Engineer: The target is a cysteine methyltransferase from Thermotogae, possibly just one domain of it, and the binder is a nanobody.

Target sequence: MGGKSSLYKRIYETVRRVPRGKVATYGQIANIVGCTPRMVGFALAALKADDVPWHRIVNSKGTISLKDSDWGVIQRQMLEDEGIEFNEKKIDLARFGWQGDEY

Starting nanobody: DVQLVESGGGLVQPGGSLRLSCAASESLSSIPFMAWYRQGPGEQRELVAVIVSNGFTYYADSVKGRFTISRDNAKNMVYLLMSNLRPEDTAVYYCNRRNRDPWGQGTQVTVSS

Predicted complex (target, then binder):
Amino acid sequence: MGGKSSLYKRIYETVRRVPRGKVATYGQIANIVGCTPRMVGFALAALKADDVPWHRIVNSKGTISLKDSDWGVIQRQMLEDEGIEFNEKKIDLARFGWQGDEY
Amino acid sequence: DVQLVESGGGLVQPGGSLRLSCAASESLSSIPFMAWYRQGPGEQRELVAVIVSNGFTYYADSVKGRFTISRDNAKNMVYLLMSNLRPEDTAVYYCNRRNRDPWGQGTQVTVSS
Repeated sequence: MGGKSSLYKRIYETVRRVPRGKVATYGQIANIVGCTPRMVGFALAALKADDVPWHRIVNSKGTISLKDSDWGVIQRQMLEDEGIEFNEKKIDLARFGWQGDEY
Repeated sequence: DVQLVESGGGLVQPGGSLRLSCAASESLSSIPFMAWYRQGPGEQRELVAVIVSNGFTYYADSVKGRFTISRDNAKNMVYLLMSNLRPEDTAVYYCNRRNRDPWGQGTQVTVSS
């Protein structure tokens, strides 16, 4: 119970580090934090803080996981505003993928 | 947490107009998007419109062409201009950042002849 709250804080702190114009995958965040991609998904779904760039988190295929919701459309637009390019539904993770904390 | 206060609702005849206001307790310039939702009698709350900090706007199909969302960062205000109102637009309207608790009290819009 207490570990879940601490886990979510670590996930949010890690997501905050993803810079404008880059994306990270759920798996990438999970590896940094030491949890599962599903736990990252749950944490972002429960997000209440305003300053966590949840829109920069995509699945391992480079696609938006919120595909059947209005929020998926909004997420795509937010990423495009940051200069991220889509080829149909996919983002080229080699070009736009966050390399993690570089230092 | 940001506190959001809705206002501007009222009783209006079909075809009429209203402007809803959402006052934020924090600077809107640091908030990536703001949204309007509505909840009609016996219905679930639904997303109506979104404005993103880059100027992108989204509208539910049921309100496209009739509603306009805008923001005034200097006044910390988000607006929903509703035109050509219909009885099915009757609802309590809420502003929020992302379908999150807590919700404000909302502002009632009633479209009736």

Where is the site?

Analyst: It spans an acidic loop around target D50, the neighboring W54, and a helix from D70 to D81 that presents greasy W71, I74 and M78. Numbering is sequential along each chain, with no antibody scheme. Every structure and binding effect here is a prediction, not a measurement.

Engineer: The starting nanobody is our template, the design to beat. Would S to G at position 30 be a step backward?

Analyst: No, the prediction is more like standing still. Neither serine nor glycine makes lasting contact with the target from this CDR1 position, so there is probably little to lose. The template stays.

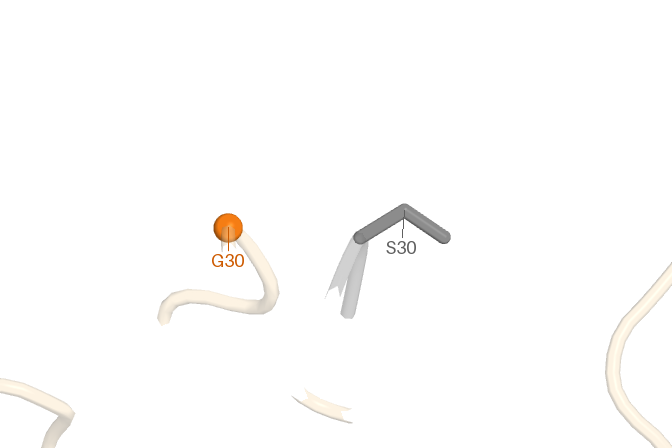
S to G at position 30, with no target residue near enough to draw; close-ups show old side chains in gray, new ones in orange and target residues in blue. Each close-up shows one of several predicted models, with close polar atoms joined by dashes; the discussion ignores those that don't recur across predictions.

Engineer: The next candidate combines P to I at position 32, F to V at 33 and Y to W at 58. Beneficial, detrimental or neutral?

Analyst: Beneficial, as modelled. In CDR1, P32 only grazes the target, whereas I32 forms a backbone-to-backbone hydrogen bond with target D50 and rests against D51, V52 and P53. Proline lacks an amide hydrogen, so replacing it may enable that bond. V33 keeps target W71 and M78 but loses W54. In CDR2, W58 gives up a hydrogen bond to target D70, still lies against it, and reaches I74. The mutations share the credit, and this becomes the template.

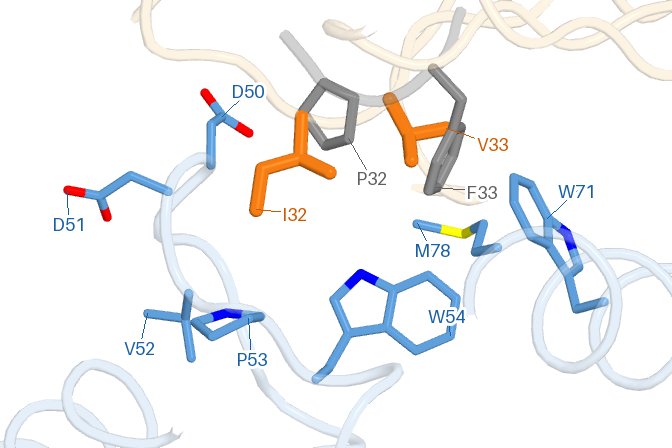
P to I at position 32 and F to V at 33, with target D50 to W54, W71 and M78.

Engineer: Were the binder to carry V to I at position 50, how would it fare?

Analyst: Likely far worse than the template. Binder V50, in CDR2, nestles against target W71 and I74, and with isoleucine no reliable bound arrangement emerges. The spot may be too snug for a larger beta-branched side chain. Valine stays.

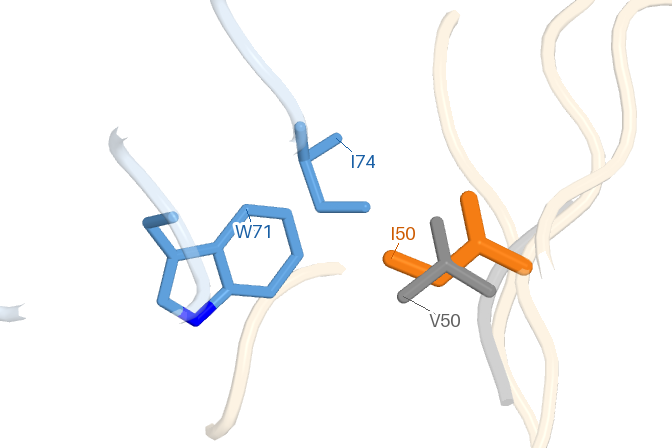
V to I at position 50, with target W71 and I74.

Engineer: Should I expect R to N at position 97 to leave binding intact, or change it?

Analyst: Expect a change for the worse. R97, in CDR3, lies against target D50 and forms a salt bridge with it. Asparagine offers only a hydrogen bond, probably a poor substitute for a positive charge beside this acidic loop. Arginine is kept.

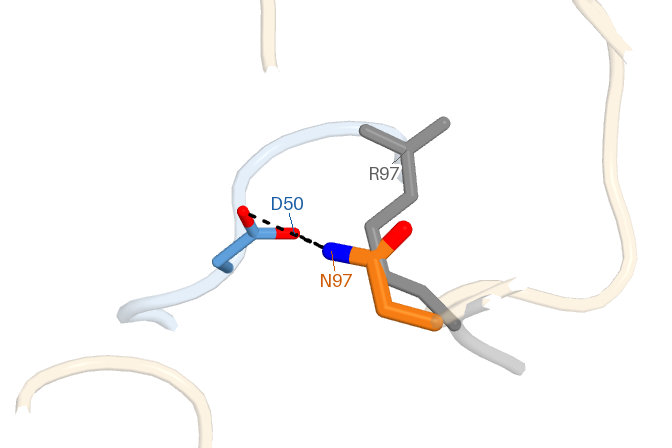
R to N at position 97, with target D50.

Engineer: Would I to Y at position 31, R to W at 98 and R to I at 100 together set the binder back?

Analyst: Yes, predicted binding worsens sharply, with no convincing placement on the target. In the template, I31 touches target D50 and R98 lies against W54 and W71. Binder R100 hydrogen-bonds to the backbone of target L47, K48 and A49 and pairs with the charge of D50. Isoleucine's side chain can do neither, but the damage can't be assigned to one mutation. None is kept.

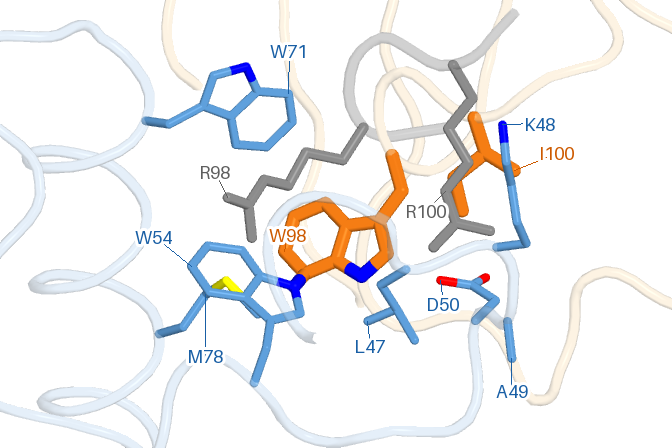
R to W at position 98 and R to I at 100, with target L47 to D50, W54, W71 and M78.

Engineer: Choose one label for V to S at position 52: beneficial, detrimental or neutral.

Analyst: Beneficial, by a large predicted margin. Binder V52, in CDR2, presses on target M78, while serine merely brushes it. Binder V33 picks up target W54, and binder N54 loses its hydrogen bond to D81. Those contacts don't explain so large a gain, though a smaller residue might let the loops settle better. This is the new template.

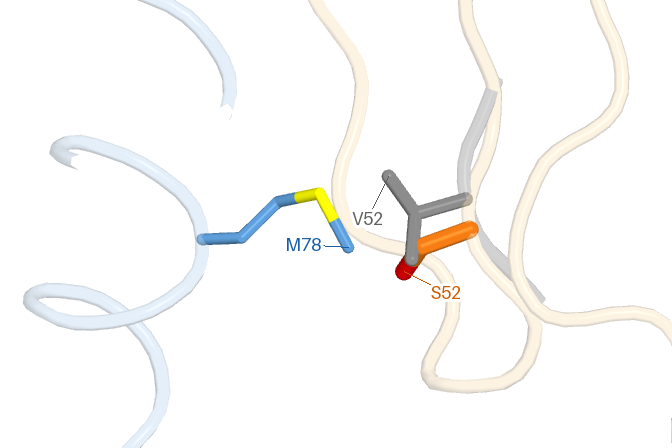
V to S at position 52, with target M78.

Engineer: How would a candidate fare with S to G at position 30, N to T at 54 and R to Y at 100?

Analyst: Likely worse than the template. Binder positions 30 and 54 only skim the target before and after. Y100 still leans on target K48 but loses arginine's hydrogen bond to that backbone and its salt bridge with D50. That is the likeliest cause, though it isn't isolated. The template stays.

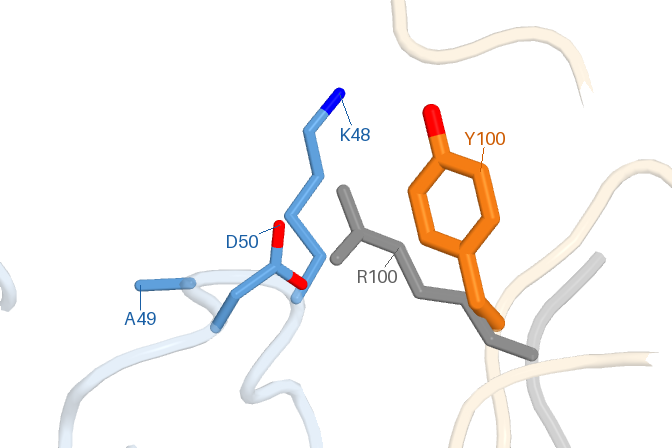
R to Y at position 100, with target K48, A49 and D50.

Engineer: Should W to I at position 58 leave binding as it is?

Analyst: No, it is predicted to weaken it. Tryptophan covers target D70 and I74. Isoleucine keeps I74 and reaches Q77 but leaves D70, and binder F56 slips off target M78. A broad ring may suit this helix surface better than a branched chain. W58 remains.

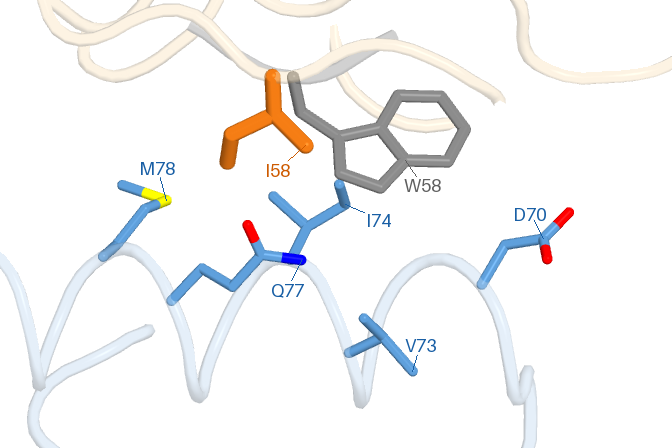
W to I at position 58, with target D70, V73, I74, Q77 and M78.

Engineer: Would W to Y at position 58 be a step backward?

Analyst: No, predicted binding is about level. Tyrosine holds target I74 without the D70 contact, which suggests that an aromatic ring matters more than touching D70. It also hints that tryptophan contributes little to the earlier combined gain, although the template has since changed. W58 stays.

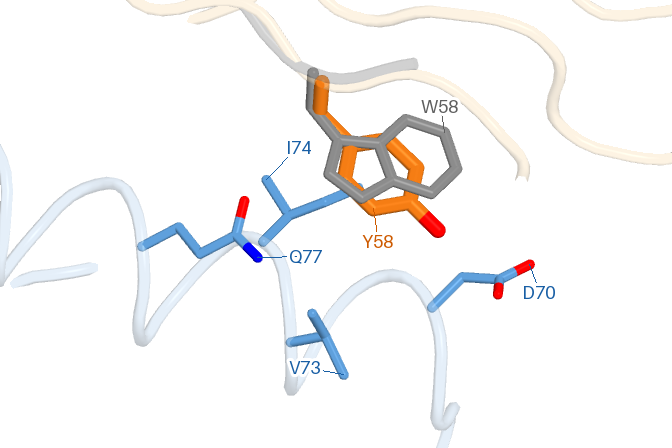
W to Y at position 58, with target D70, V73, I74 and Q77.

Engineer: Which label fits I to N at position 31 together with N to R at 99?

Analyst: Detrimental, and heavily so in the prediction. N31 still touches target D50, and R99, in CDR3, turns a glancing contact into a salt bridge with target D68. But binder I32 trades its backbone-to-backbone bond with D50 for a different hydrogen bond and loses target D51 and V52. The disturbed CDR1 grip may outweigh the new charge pair, and either mutation could be responsible. Both are dropped.

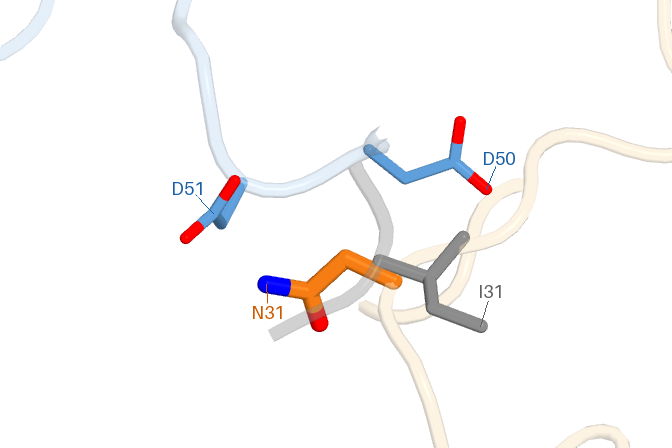
I to N at position 31, with target D50 and D51.

Engineer: Were the binder to carry I to L at position 32, how would it compare?

Analyst: Likely on par with the template. The backbone bond to target D50 survives, while the side chain moves from target D51, V52 and P53 to W54, H55 and M78. The shared bond plausibly matters more than which patch the side chain covers. I32 stays.

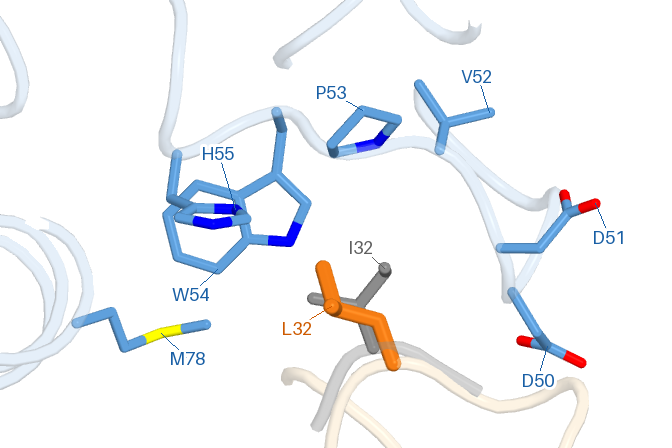
I to L at position 32, with target D50 to H55 and M78.

Engineer: Should I expect a change in binding from V to L at position 50, R to S at 97 and N to T at 99?

Analyst: Yes, a predicted change for the worse. L50 keeps target W71 and I74, and position 99 stays peripheral. S97 hydrogen-bonds to target D50 in place of the salt bridge, and the unmutated R100 loses its hold on target K48 and D50. Losing both charge pairs is a plausible cause, though no single mutation can be blamed. The template stays.

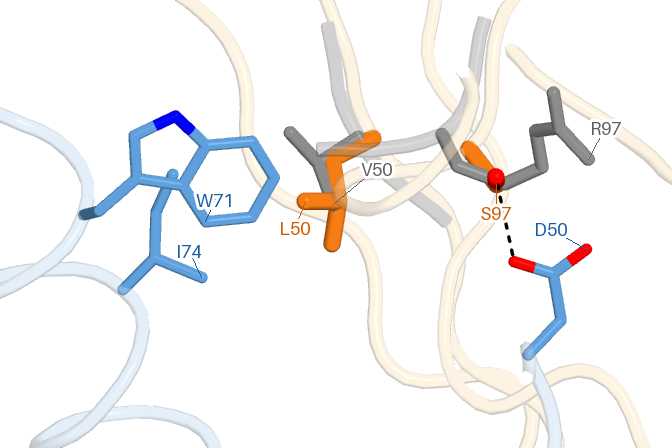
V to L at position 50 and R to S at 97, with target D50, W71 and I74.

Engineer: Would N to G at position 54 with F to V at 56 be a step backward?

Analyst: No, a predicted step forward. In CDR2, N54 grazes target R20 and E82, and glycine just grazes D81. V56 keeps phenylalanine's contacts with target Q77 and D81 but lets go of M78, against which binder S52 now settles. A slimmer, more flexible loop may fit the helix better, though the two effects can't be separated. This becomes the template.

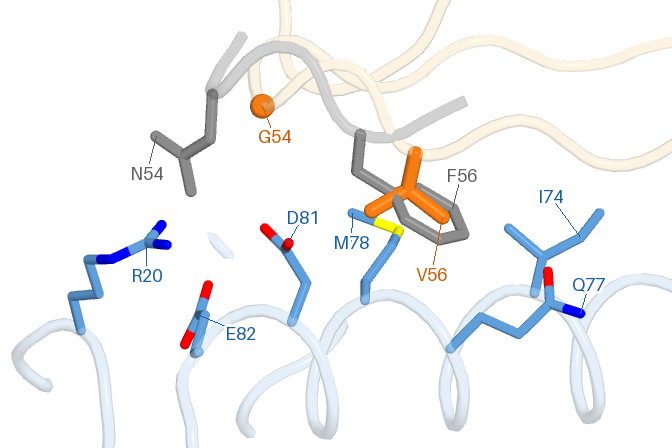
N to G at position 54 and F to V at 56, with target R20, I74, Q77, M78, D81 and E82.

Engineer: Is W to L at position 58 beneficial, detrimental or neutral?

Analyst: Detrimental, by prediction. Leucine keeps target D70 and I74 and adds V73, so lost neighbors don't explain it. With isoleucine also falling short and tyrosine holding level, the inference is that a flat aromatic face suits this spot. Tryptophan is retained.

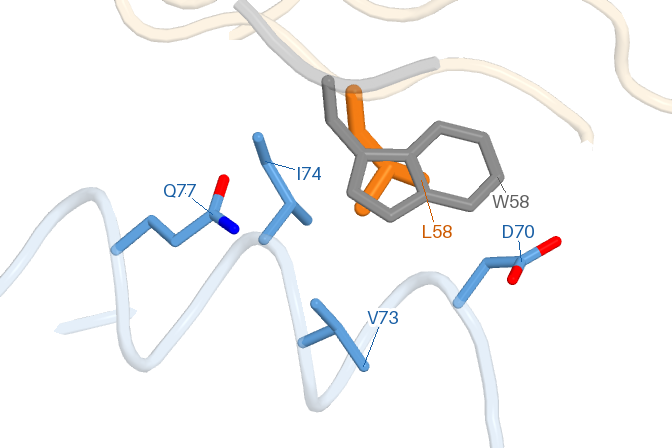
W to L at position 58, with target D70, V73, I74 and Q77.

Engineer: How would the binder fare with I to R at position 31 and W to T at 58?

Analyst: Likely far worse than the template, with no dependable docking to inspect. The candidate replaces the isoleucine against target D50 and the ring over D70 and I74. Arginine near an aspartate sounds attractive, but any benefit is hidden here, and either mutation could do the harm. Neither is kept.

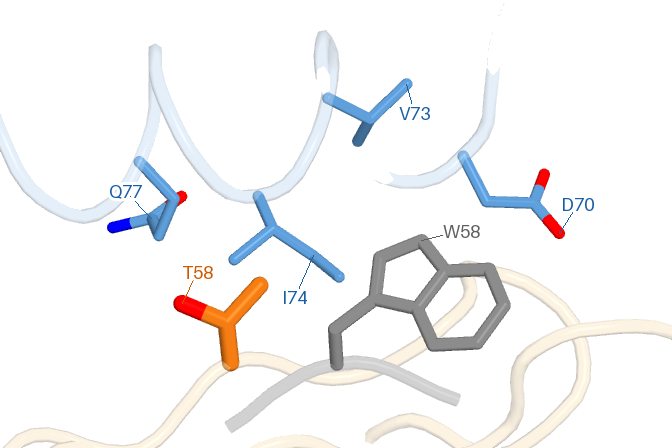
W to T at position 58, with target D70, V73, I74 and Q77.

Engineer: Should I expect R to Y at position 97 to leave binding intact?

Analyst: No, expect it to weaken. Tyrosine still lies against target D50 but cannot form the salt bridge. Asparagine and serine also lack the charge, so it appears that neither bulk nor hydrogen bonding replaces it. R97 stays.

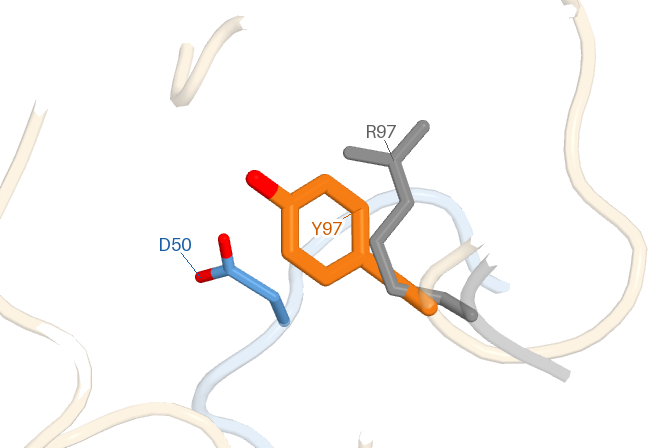
R to Y at position 97, with target D50.

Engineer: Which design comes out best overall?

Analyst: The one carrying I32, V33, S52, G54, V56 and W58. Its predicted binding is far better than the starting nanobody's, and its interface is modelled with confidence.

Final sequence: DVQLVESGGGLVQPGGSLRLSCAASESLSSIIVMAWYRQGPGEQRELVAVISSGGVTWYADSVKGRFTISRDNAKNMVYLLMSNLRPEDTAVYYCNRRNRDPWGQGTQVTVSS

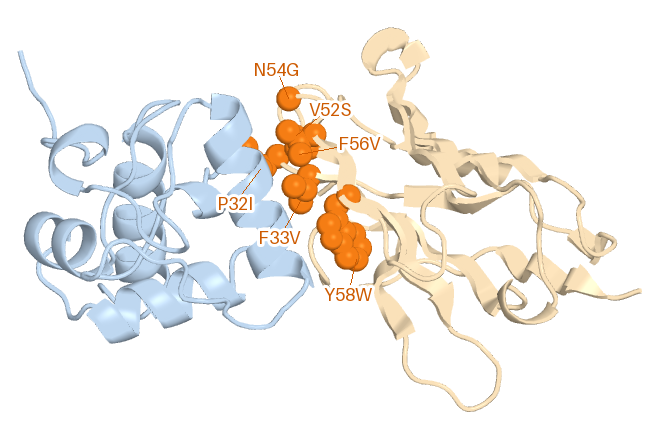
The whole final complex, with the target pale blue, the binder pale orange and side chains that differ from the start as orange spheres.

Engineer: What does this target want from a binder?

Analyst: At the target's acidic loop, the predictions favor arginines at binder positions 97 and 100 pairing with D50, plus isoleucine or leucine at 32, whose backbone bonds to the same residue. Over target W54, W71, I74 and M78, they favor a cover made from binder V33, framework L47, V50 and R98. Along the helix, they favor a compact CDR2 with S52, G54 and V56, and an aromatic ring at 58.

They argue against isoleucine at binder position 50, aliphatic residues at 58 and removing the charge at 97. Replacing binder I31, R98 or R100 also looks risky, though that evidence comes only from combined mutations.